Client: An arginine stands out on one strand of my target, next to a loop bearing a lysine. The protein is an ArsR family transcriptional regulator from a Candidatus Bathyarchaeota archaeon, possibly just one domain.

Target: MSVKTWKFQPLQMVIIEFLEKKGSLTDIELLEALKFSSLYKDLSFNELNKVLMRMEIGGLIFVSPLTKGRRLVQLNKK

Starting antibody Fv: VH: QVQLQQSGAELVKPGASVKLSCKASGYTFTYDIIYWVKQRPGQGLEWIGEIDLLYEKINFNEKFKSKATLTVDKSSSTAYMQLSSLTSEDSAVYYCTRGDFMKYWGQGTLVTVSA VL: DIQMTQSPASLSVSVGETVTITCRASENIPLEVAWYQQKQGKSPQLLVYALSNRGDGVPSRFSGSGSGTQYSLKINSLQSEDFGSYYCQHSSDDSETFGGGTKLEIK

Predicted starting complex, target first:
Amino acid sequence: MSVKTWKFQPLQMVIIEFLEKKGSLTDIELLEALKFSSLYKDLSFNELNKVLMRMEIGGLIFVSPLTKGRRLVQLNKK
Amino acid sequence: QVQLQQSGAELVKPGASVKLSCKASGYTFTYDIIYWVKQRPGQGLEWIGEIDLLYEKINFNEKFKSKATLTVDKSSSTAYMQLSSLTSEDSAVYYCTRGDFMKYWGQGTLVTVSA
Amino acid sequence: DIQMTQSPASLSVSVGETVTITCRASENIPLEVAWYQQKQGKSPQLLVYALSNRGDGVPSRFSGSGSGTQYSLKINSLQSEDFGSYYCQHSSDDSETFGGGTKLEIK
């Protein structure tokens, strides 16, 4: 049994780890970083946006609009 | 690690065309914006245009709309800019850049137009 | 059509000084202003994006600020590696506009 079949980090936790290391990322930069992992190589932009919306509603992140349909994603400081 | 490798220097005659290339490695061209920037010797930066791959949209600086043609070959992760009807005013270094704030820059391609 | 007027065009300063470079927009703009550094013979590099966010690996001595029509890049305690040219840039939904540049030289 491989390590990947019994271990799963929720996508939200991985997103938080990226934001902790980088400070802030655009939604496209975040998608690209996630897609280099074997777990999320098939993640779509629409699927990521749904997760970001849930995280923002939950107070975990702050999402700011940018030009060209991009958004800036940052950890919400509590 | 993202790297942008641009094609080599060009020496061309007035009236000719040239096609410059920009190949990305360590990154896919799925959702990014690819920009092209001109810099004449001793001068500042001038935006030529861009391709937004997420929304499949091309924008140009009006100054360059009839001068430059932008294309992408997604299978080879290579962007192209063709410059037409070259004059001495087109002699410059041309950069490709990519990312949501021109984050990654190629090394530049020198184009020299001389009779 | 937005114009970005950058000043000064050149500046001669010593290591350890604090420098402020400004860009003035021809009208009020959204806060999507970026700053780039270009060292002699090299490609430009991103310093600051979306007004005040530093790019990867950019030292904390660089800071961006502004609102309305006036935007600034501040370099605290200038280092020898900071000499070169600096450009502001405004991004809109369909265009990009660079300032004219500021050449920062050693005194």

Consultant: Those are Arg70 and Lys68. Antibody residues take the prefix HC or LC, for heavy or light chain, and are numbered sequentially along each chain; unprefixed residues are the target's. All structures and binding outcomes here are computed predictions, with no measurement behind them.

Initially, Arg70 forms salt bridges with HC Asp52 and HC Asp100, and Lys68 with HC Glu50 and LC Glu96. HC Tyr31 and HC Leu54 lie against the target's helices.

Client: What does the first step, HC p.Tyr27Phe in CDR-H1, do?

Consultant: It is predicted to be neutral. The tyrosine rests against target Glu32, while phenylalanine only grazes it, so that contact seems to matter little. Neutral replacements are not carried forward.

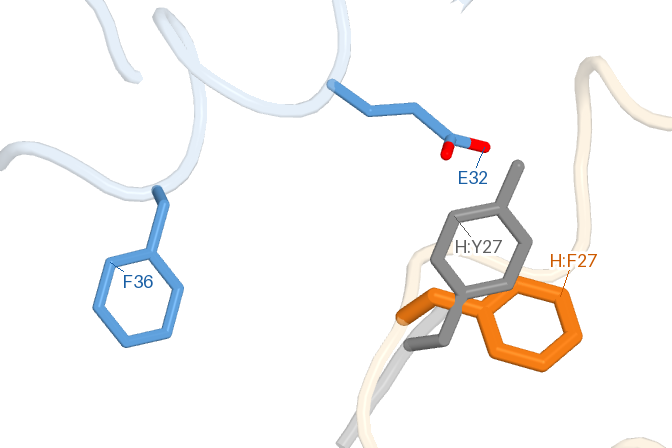
HC p.Tyr27Phe near target Glu32 and Phe36, with the old side chain gray, the new one orange and target residues blue. These views use one predicted model apiece and draw its polar contacts as dashes; the description keeps to bonds found in a majority of the models.

Client: And HC p.Ile33Asn, in the same loop?

Consultant: Predicted affinity is about the same. Isoleucine lies against Lys68 and Arg70, and the polar asparagine largely gives up both contacts at no evident cost.

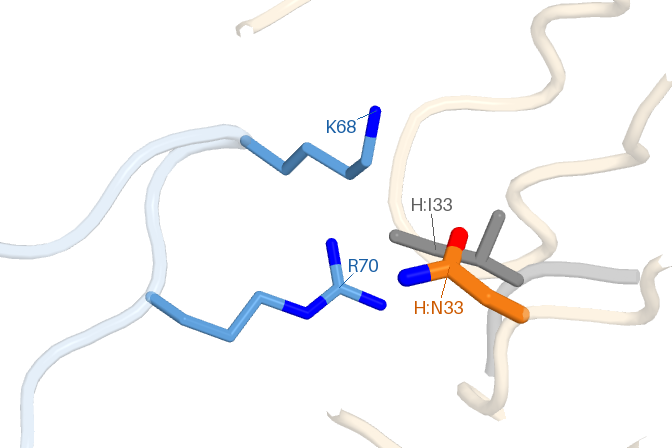
HC p.Ile33Asn with target Lys68 and Arg70.

Client: What about HC p.Phe101Leu in CDR-H3?

Consultant: It is predicted to be harmless. The smaller leucine keeps Thr26 but loses Leu66. New packing elsewhere, including HC Asp100 against Arg70, may compensate.

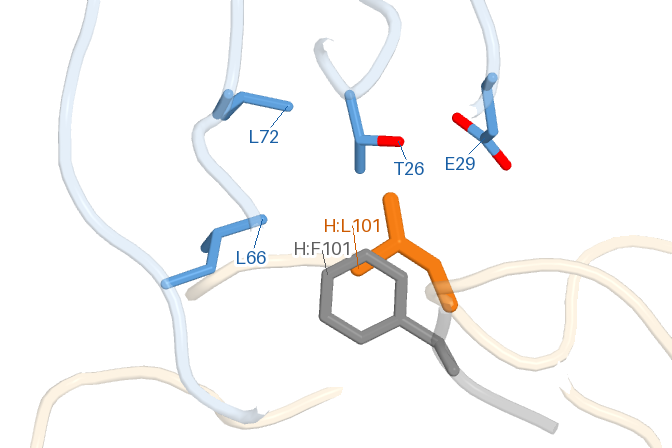
HC p.Phe101Leu with target Thr26, Glu29, Leu66 and Leu72.

Client: How does LC p.Glu32Asn in CDR-L1 fare?

Consultant: It is predicted to strengthen binding, giving the best design so far. Asparagine keeps glutamate's hydrogen bonds to the side chain and backbone of Thr67 but leaves Leu66. LC Leu31 now meets Leu66 and LC Ala50 meets Leu72, although HC Phe101 loses Thr26. A shorter, uncharged side chain may let the light chain settle against these hydrophobic strand residues.

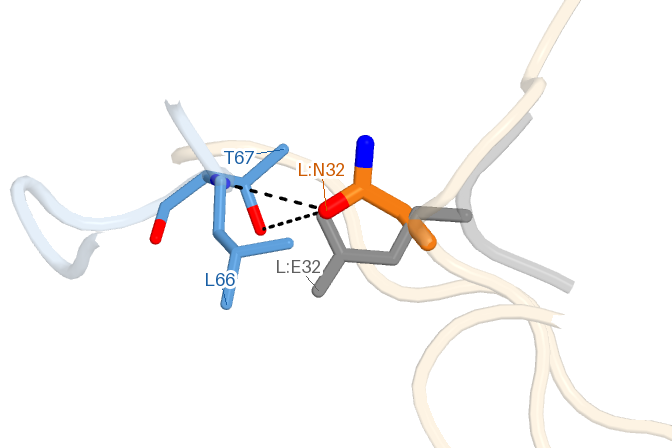
LC p.Glu32Asn with target Leu66 and Thr67.

Client: On that design, what does HC p.Tyr55Glu in CDR-H2 do?

Consultant: Predicted affinity hardly moves. The ring's contact with Gly69 gives way to glutamate lying against Lys68, without a salt bridge, and LC Asp93 loses a backbone hydrogen bond to that lysine.

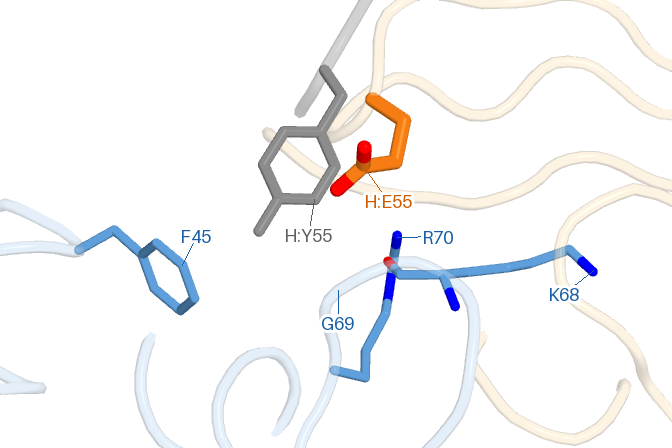
HC p.Tyr55Glu with target Phe45, Lys68, Gly69 and Arg70.

Client: And HC p.Phe29Lys in CDR-H1?

Consultant: It is predicted to weaken binding and is dropped. Lysine makes fuller contact with target Glu32 than phenylalanine does, so the contacts don't explain the loss.

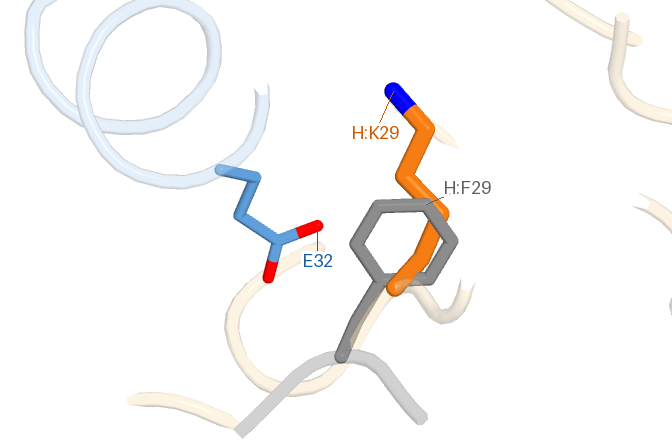
HC p.Phe29Lys with target Glu32.

Client: What comes of HC p.Leu54Phe in CDR-H2?

Consultant: Predicted affinity increases, and this replacement joins LC Asn32 in the best design so far. Leucine touches Ile28, Phe45 and Arg70; phenylalanine keeps the first two and trades Arg70 for target Leu31. The larger ring probably fits this hydrophobic helical patch better.

Nearby, HC Thr30 gains a hydrogen bond to target Glu32, and HC Tyr55 reaches Ile28. The improvement comes despite lost salt bridges from HC Lys103 to Glu29 and from LC Asp56 to Lys22.

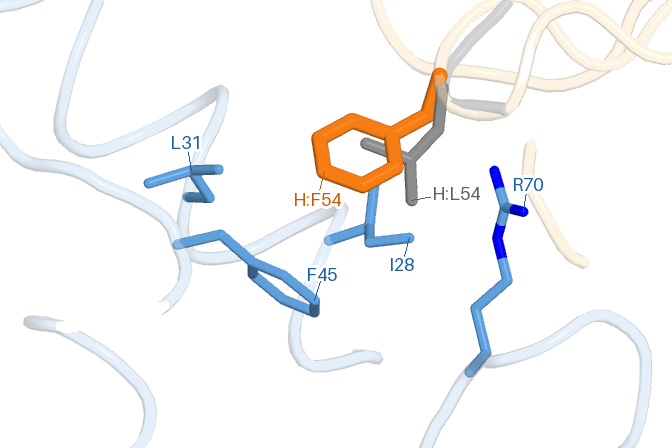
HC p.Leu54Phe with target Ile28, Leu31, Phe45 and Arg70, the old binder overlaid on the new pose.

Client: What does LC p.Ser92Glu in CDR-L3 do?

Consultant: This step is predicted to be neutral. Either residue bonds to Lys68 through its own backbone, and the added charge finds no salt bridge. LC Ser91 loses its backbone hydrogen bond to Thr67.

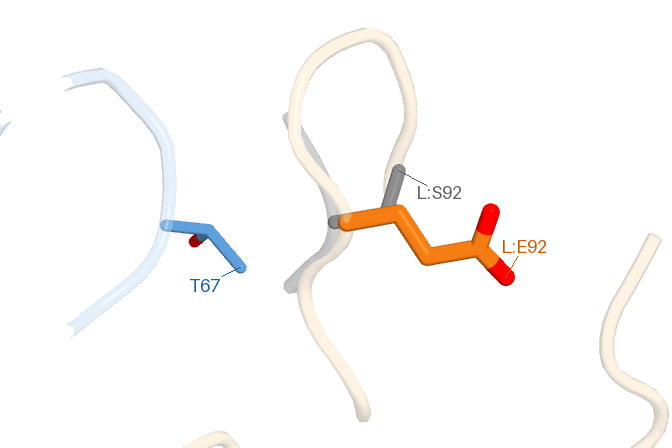
LC p.Ser92Glu with target Thr67.

Client: And LC p.Leu31Phe in CDR-L1?

Consultant: Predicted affinity stays level. Leucine touches Leu66, whereas phenylalanine finds no stable partner, and LC Ala50 loses Leu72. A new hydrogen bond from framework LC Tyr49 to Ser24 may offset this, but those hydrophobic contacts appear dispensable.

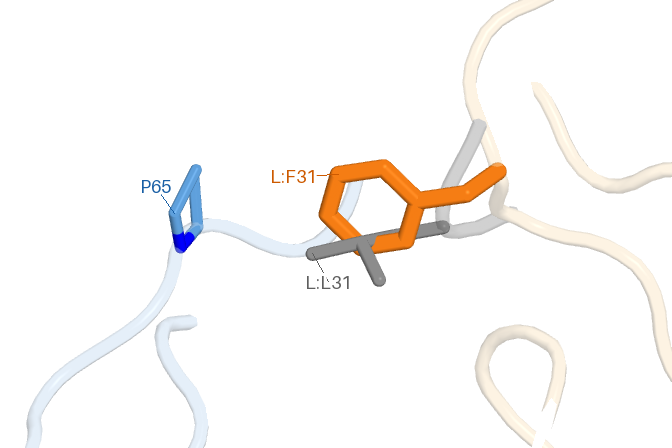
LC p.Leu31Phe with target Pro65, the old binder overlaid on the new pose.

Client: How about HC p.Asp52Lys in CDR-H2?

Consultant: It is predicted to be deleterious, so aspartate stays. The salt bridge to Arg70 disappears, and the new positive charge sits close to Lys68. Exchanging attraction for repulsion is the likely cause, though HC Thr30 and HC Tyr31 also lose hydrogen bonds to target Glu32.

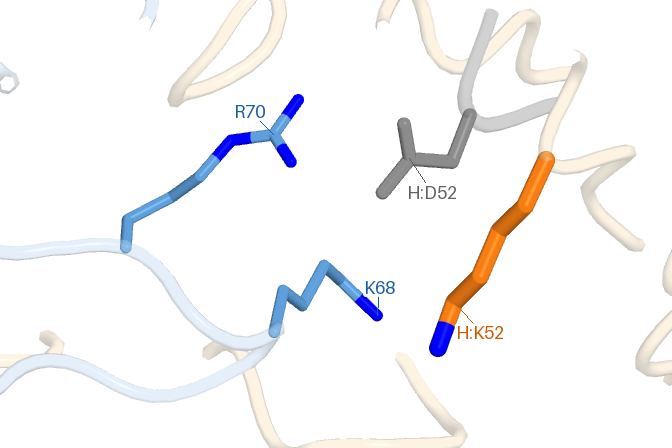
HC p.Asp52Lys with target Lys68 and Arg70.

Client: What happens with LC p.Ser92Arg?

Consultant: It is predicted to be harmless. As with glutamate, the backbone bond to Lys68 survives and LC Ser91 loses its bond to Thr67. Tolerance of either charge suggests that this position works through its backbone.

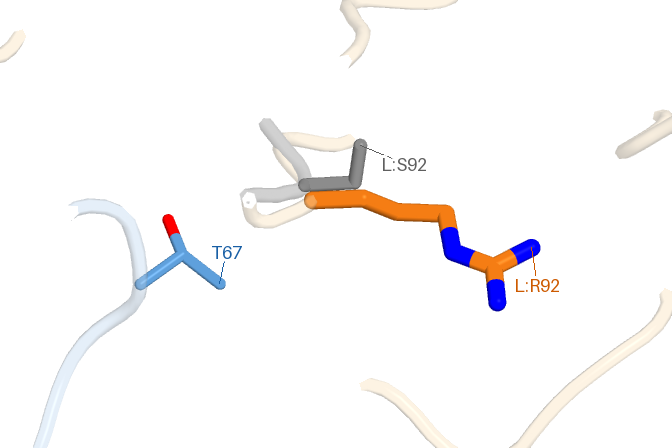
LC p.Ser92Arg with target Thr67.

Client: And HC p.Tyr55Glu again, on the best design so far?

Consultant: This time predicted affinity is lower, and tyrosine stays. With HC Phe54 beside it, the tyrosine touches Ile28 as well as Gly69 and hydrogen-bonds to the Gly69 backbone. Glutamate trades all that for contact with Lys68, while HC Phe54 loses target Leu31 and HC Tyr31 loses Lys35. The same replacement probably costs more because the tyrosine now does more.

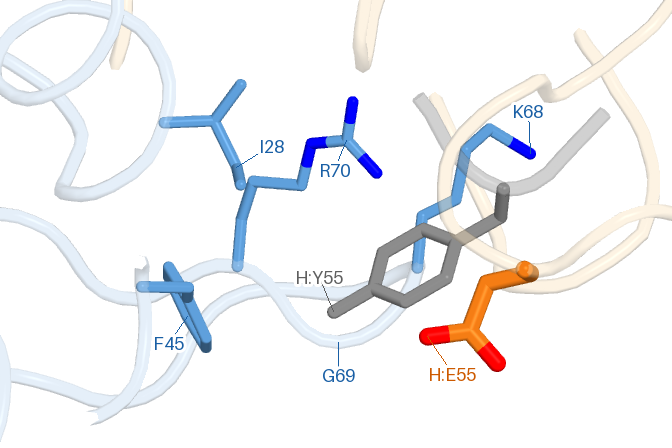
HC p.Tyr55Glu with target Ile28, Phe45, Lys68, Gly69 and Arg70.

Client: What about HC p.Phe29Leu?

Consultant: It is predicted to be neutral. Phenylalanine now rests against target Glu32, and leucine scarcely reaches it, which suggests that this contact contributes little.

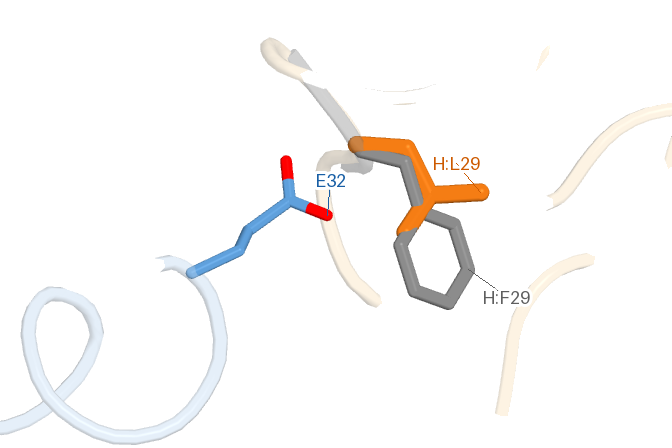
HC p.Phe29Leu with target Glu32.

Client: And HC p.Phe29Lys in this background?

Consultant: Predicted affinity decreases again, so phenylalanine remains. Both residues touch target Glu32, but LC Asn32 and LC Ser91 lose hydrogen bonds to Thr67. Since leucine is tolerated, a hydrophobic side chain here may support the shape of CDR-H1, though the contacts don't establish that.

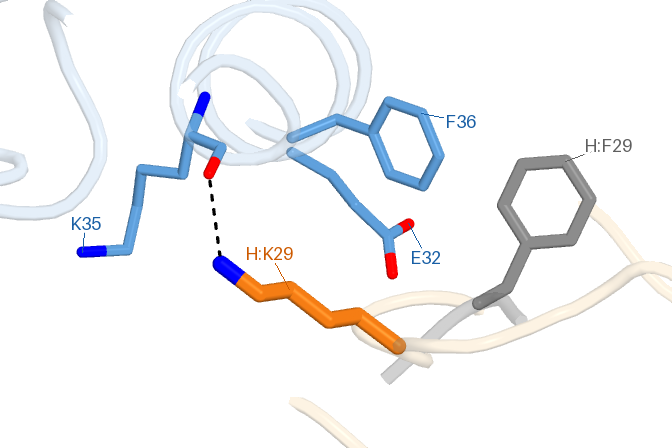
HC p.Phe29Lys with target Glu32, Lys35 and Phe36.

Client: How does LC p.Asn53Ser in CDR-L2 fare?

Consultant: Predicted affinity is essentially unchanged. Asparagine hydrogen-bonds to Ser24 and Gln74, which the shorter serine only brushes. Water may satisfy those polar groups about as well.

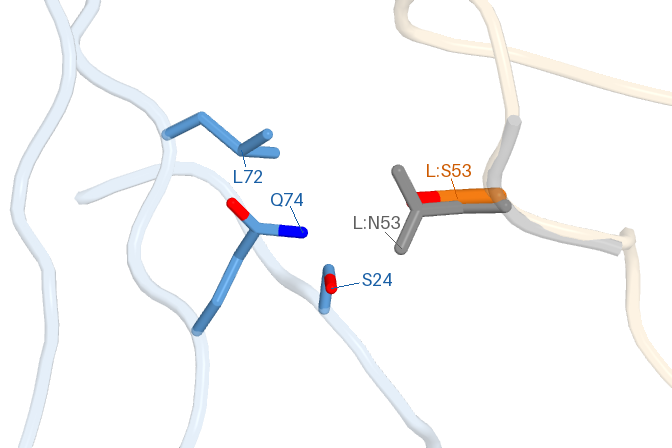
LC p.Asn53Ser with target Ser24, Leu72 and Gln74.

Client: And LC p.Glu96Asp in CDR-L3?

Consultant: That is predicted to be harmless. The shorter acid still forms the salt bridge with Lys68, while neighbouring backbone hydrogen bonds rearrange.

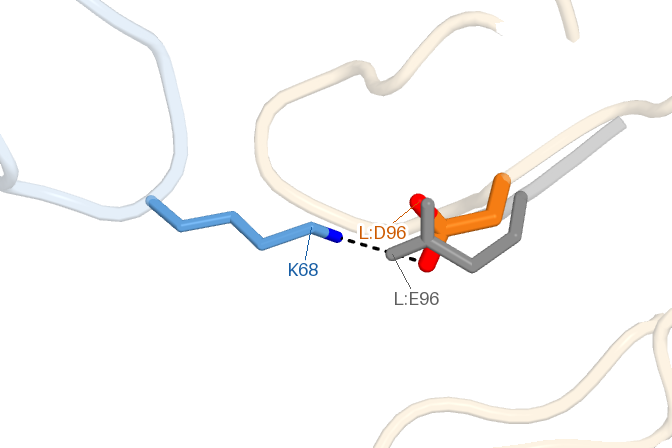
LC p.Glu96Asp with target Lys68.

Client: What does HC p.Tyr27Gln do?

Consultant: Predicted affinity is similar. Tyrosine lies against Phe36 in this design, whereas glutamine merely skims target Glu32. The aromatic ring seems unnecessary.

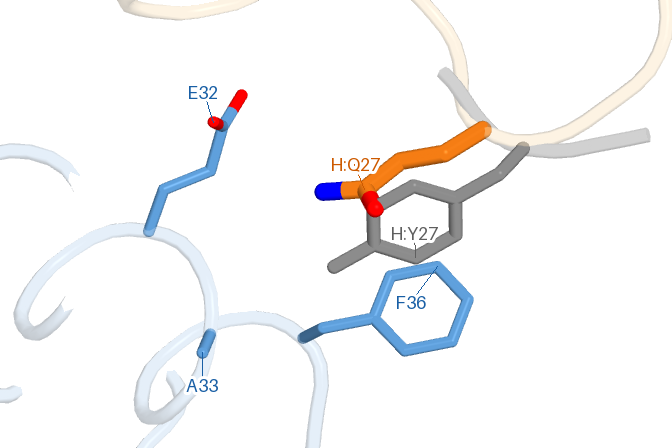
HC p.Tyr27Gln with target Glu32, Ala33 and Phe36.

Client: And HC p.Tyr31Phe in CDR-H1?

Consultant: It is predicted to be neutral. Either ring lies against target Ile28, Leu31, Glu32 and Lys35, and the backbone still bonds to Glu32 and Arg70. None of these contacts needs the hydroxyl.

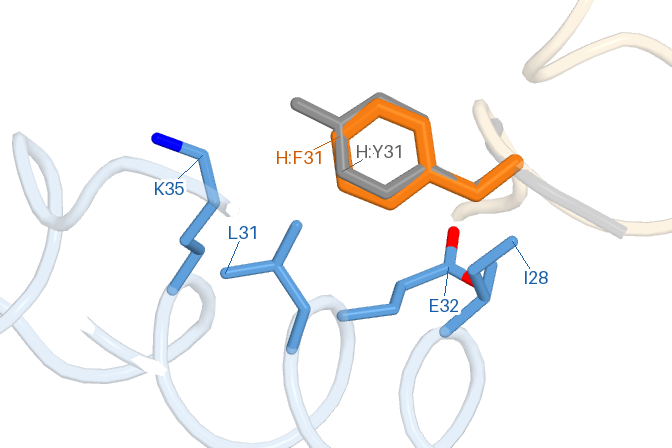
HC p.Tyr31Phe with target Ile28, Leu31, Glu32 and Lys35.

Client: Which design is best overall?

Consultant: The one carrying LC p.Glu32Asn and HC p.Leu54Phe. Its predicted affinity is far higher than the starting design's, and its interface is modelled with confidence.

Final design: VH: QVQLQQSGAELVKPGASVKLSCKASGYTFTYDIIYWVKQRPGQGLEWIGEIDLFYEKINFNEKFKSKATLTVDKSSSTAYMQLSSLTSEDSAVYYCTRGDFMKYWGQGTLVTVSA VL: DIQMTQSPASLSVSVGETVTITCRASENIPLNVAWYQQKQGKSPQLLVYALSNRGDGVPSRFSGSGSGTQYSLKINSLQSEDFGSYYCQHSSDDSETFGGGTKLEIK

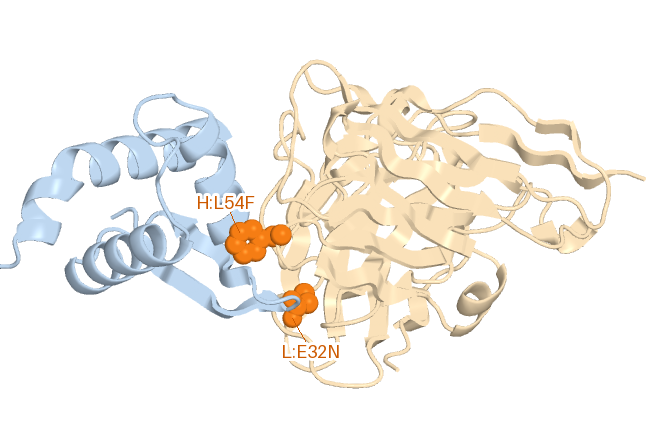
The whole final complex, target pale blue and binder pale orange, with the side chains changed by LC p.Glu32Asn and HC p.Leu54Phe as orange spheres.

Client: So what does this target want from a binder?

Consultant: The predictions favor aromatic rings against its helices: HC Phe54 on target Ile28, Leu31 and Phe45, with HC Tyr55 alongside and tyrosine or phenylalanine at HC position 31. At Thr67, they favor the short, neutral LC Asn32 over glutamate.

They also favor keeping acids around Arg70 and Lys68. The evidence is clearest for HC Asp52, and either acid serves at LC position 96. HC Glu50 and HC Asp100 form salt bridges too, but no step tests them.

Avoid lysine at HC position 52, glutamate at HC position 55 once HC Phe54 is present, and lysine at HC position 29, where phenylalanine or leucine fits. HC positions 27, 33 and 101 and LC positions 31, 53 and 92 tolerate the replacements tried, with no predicted gain.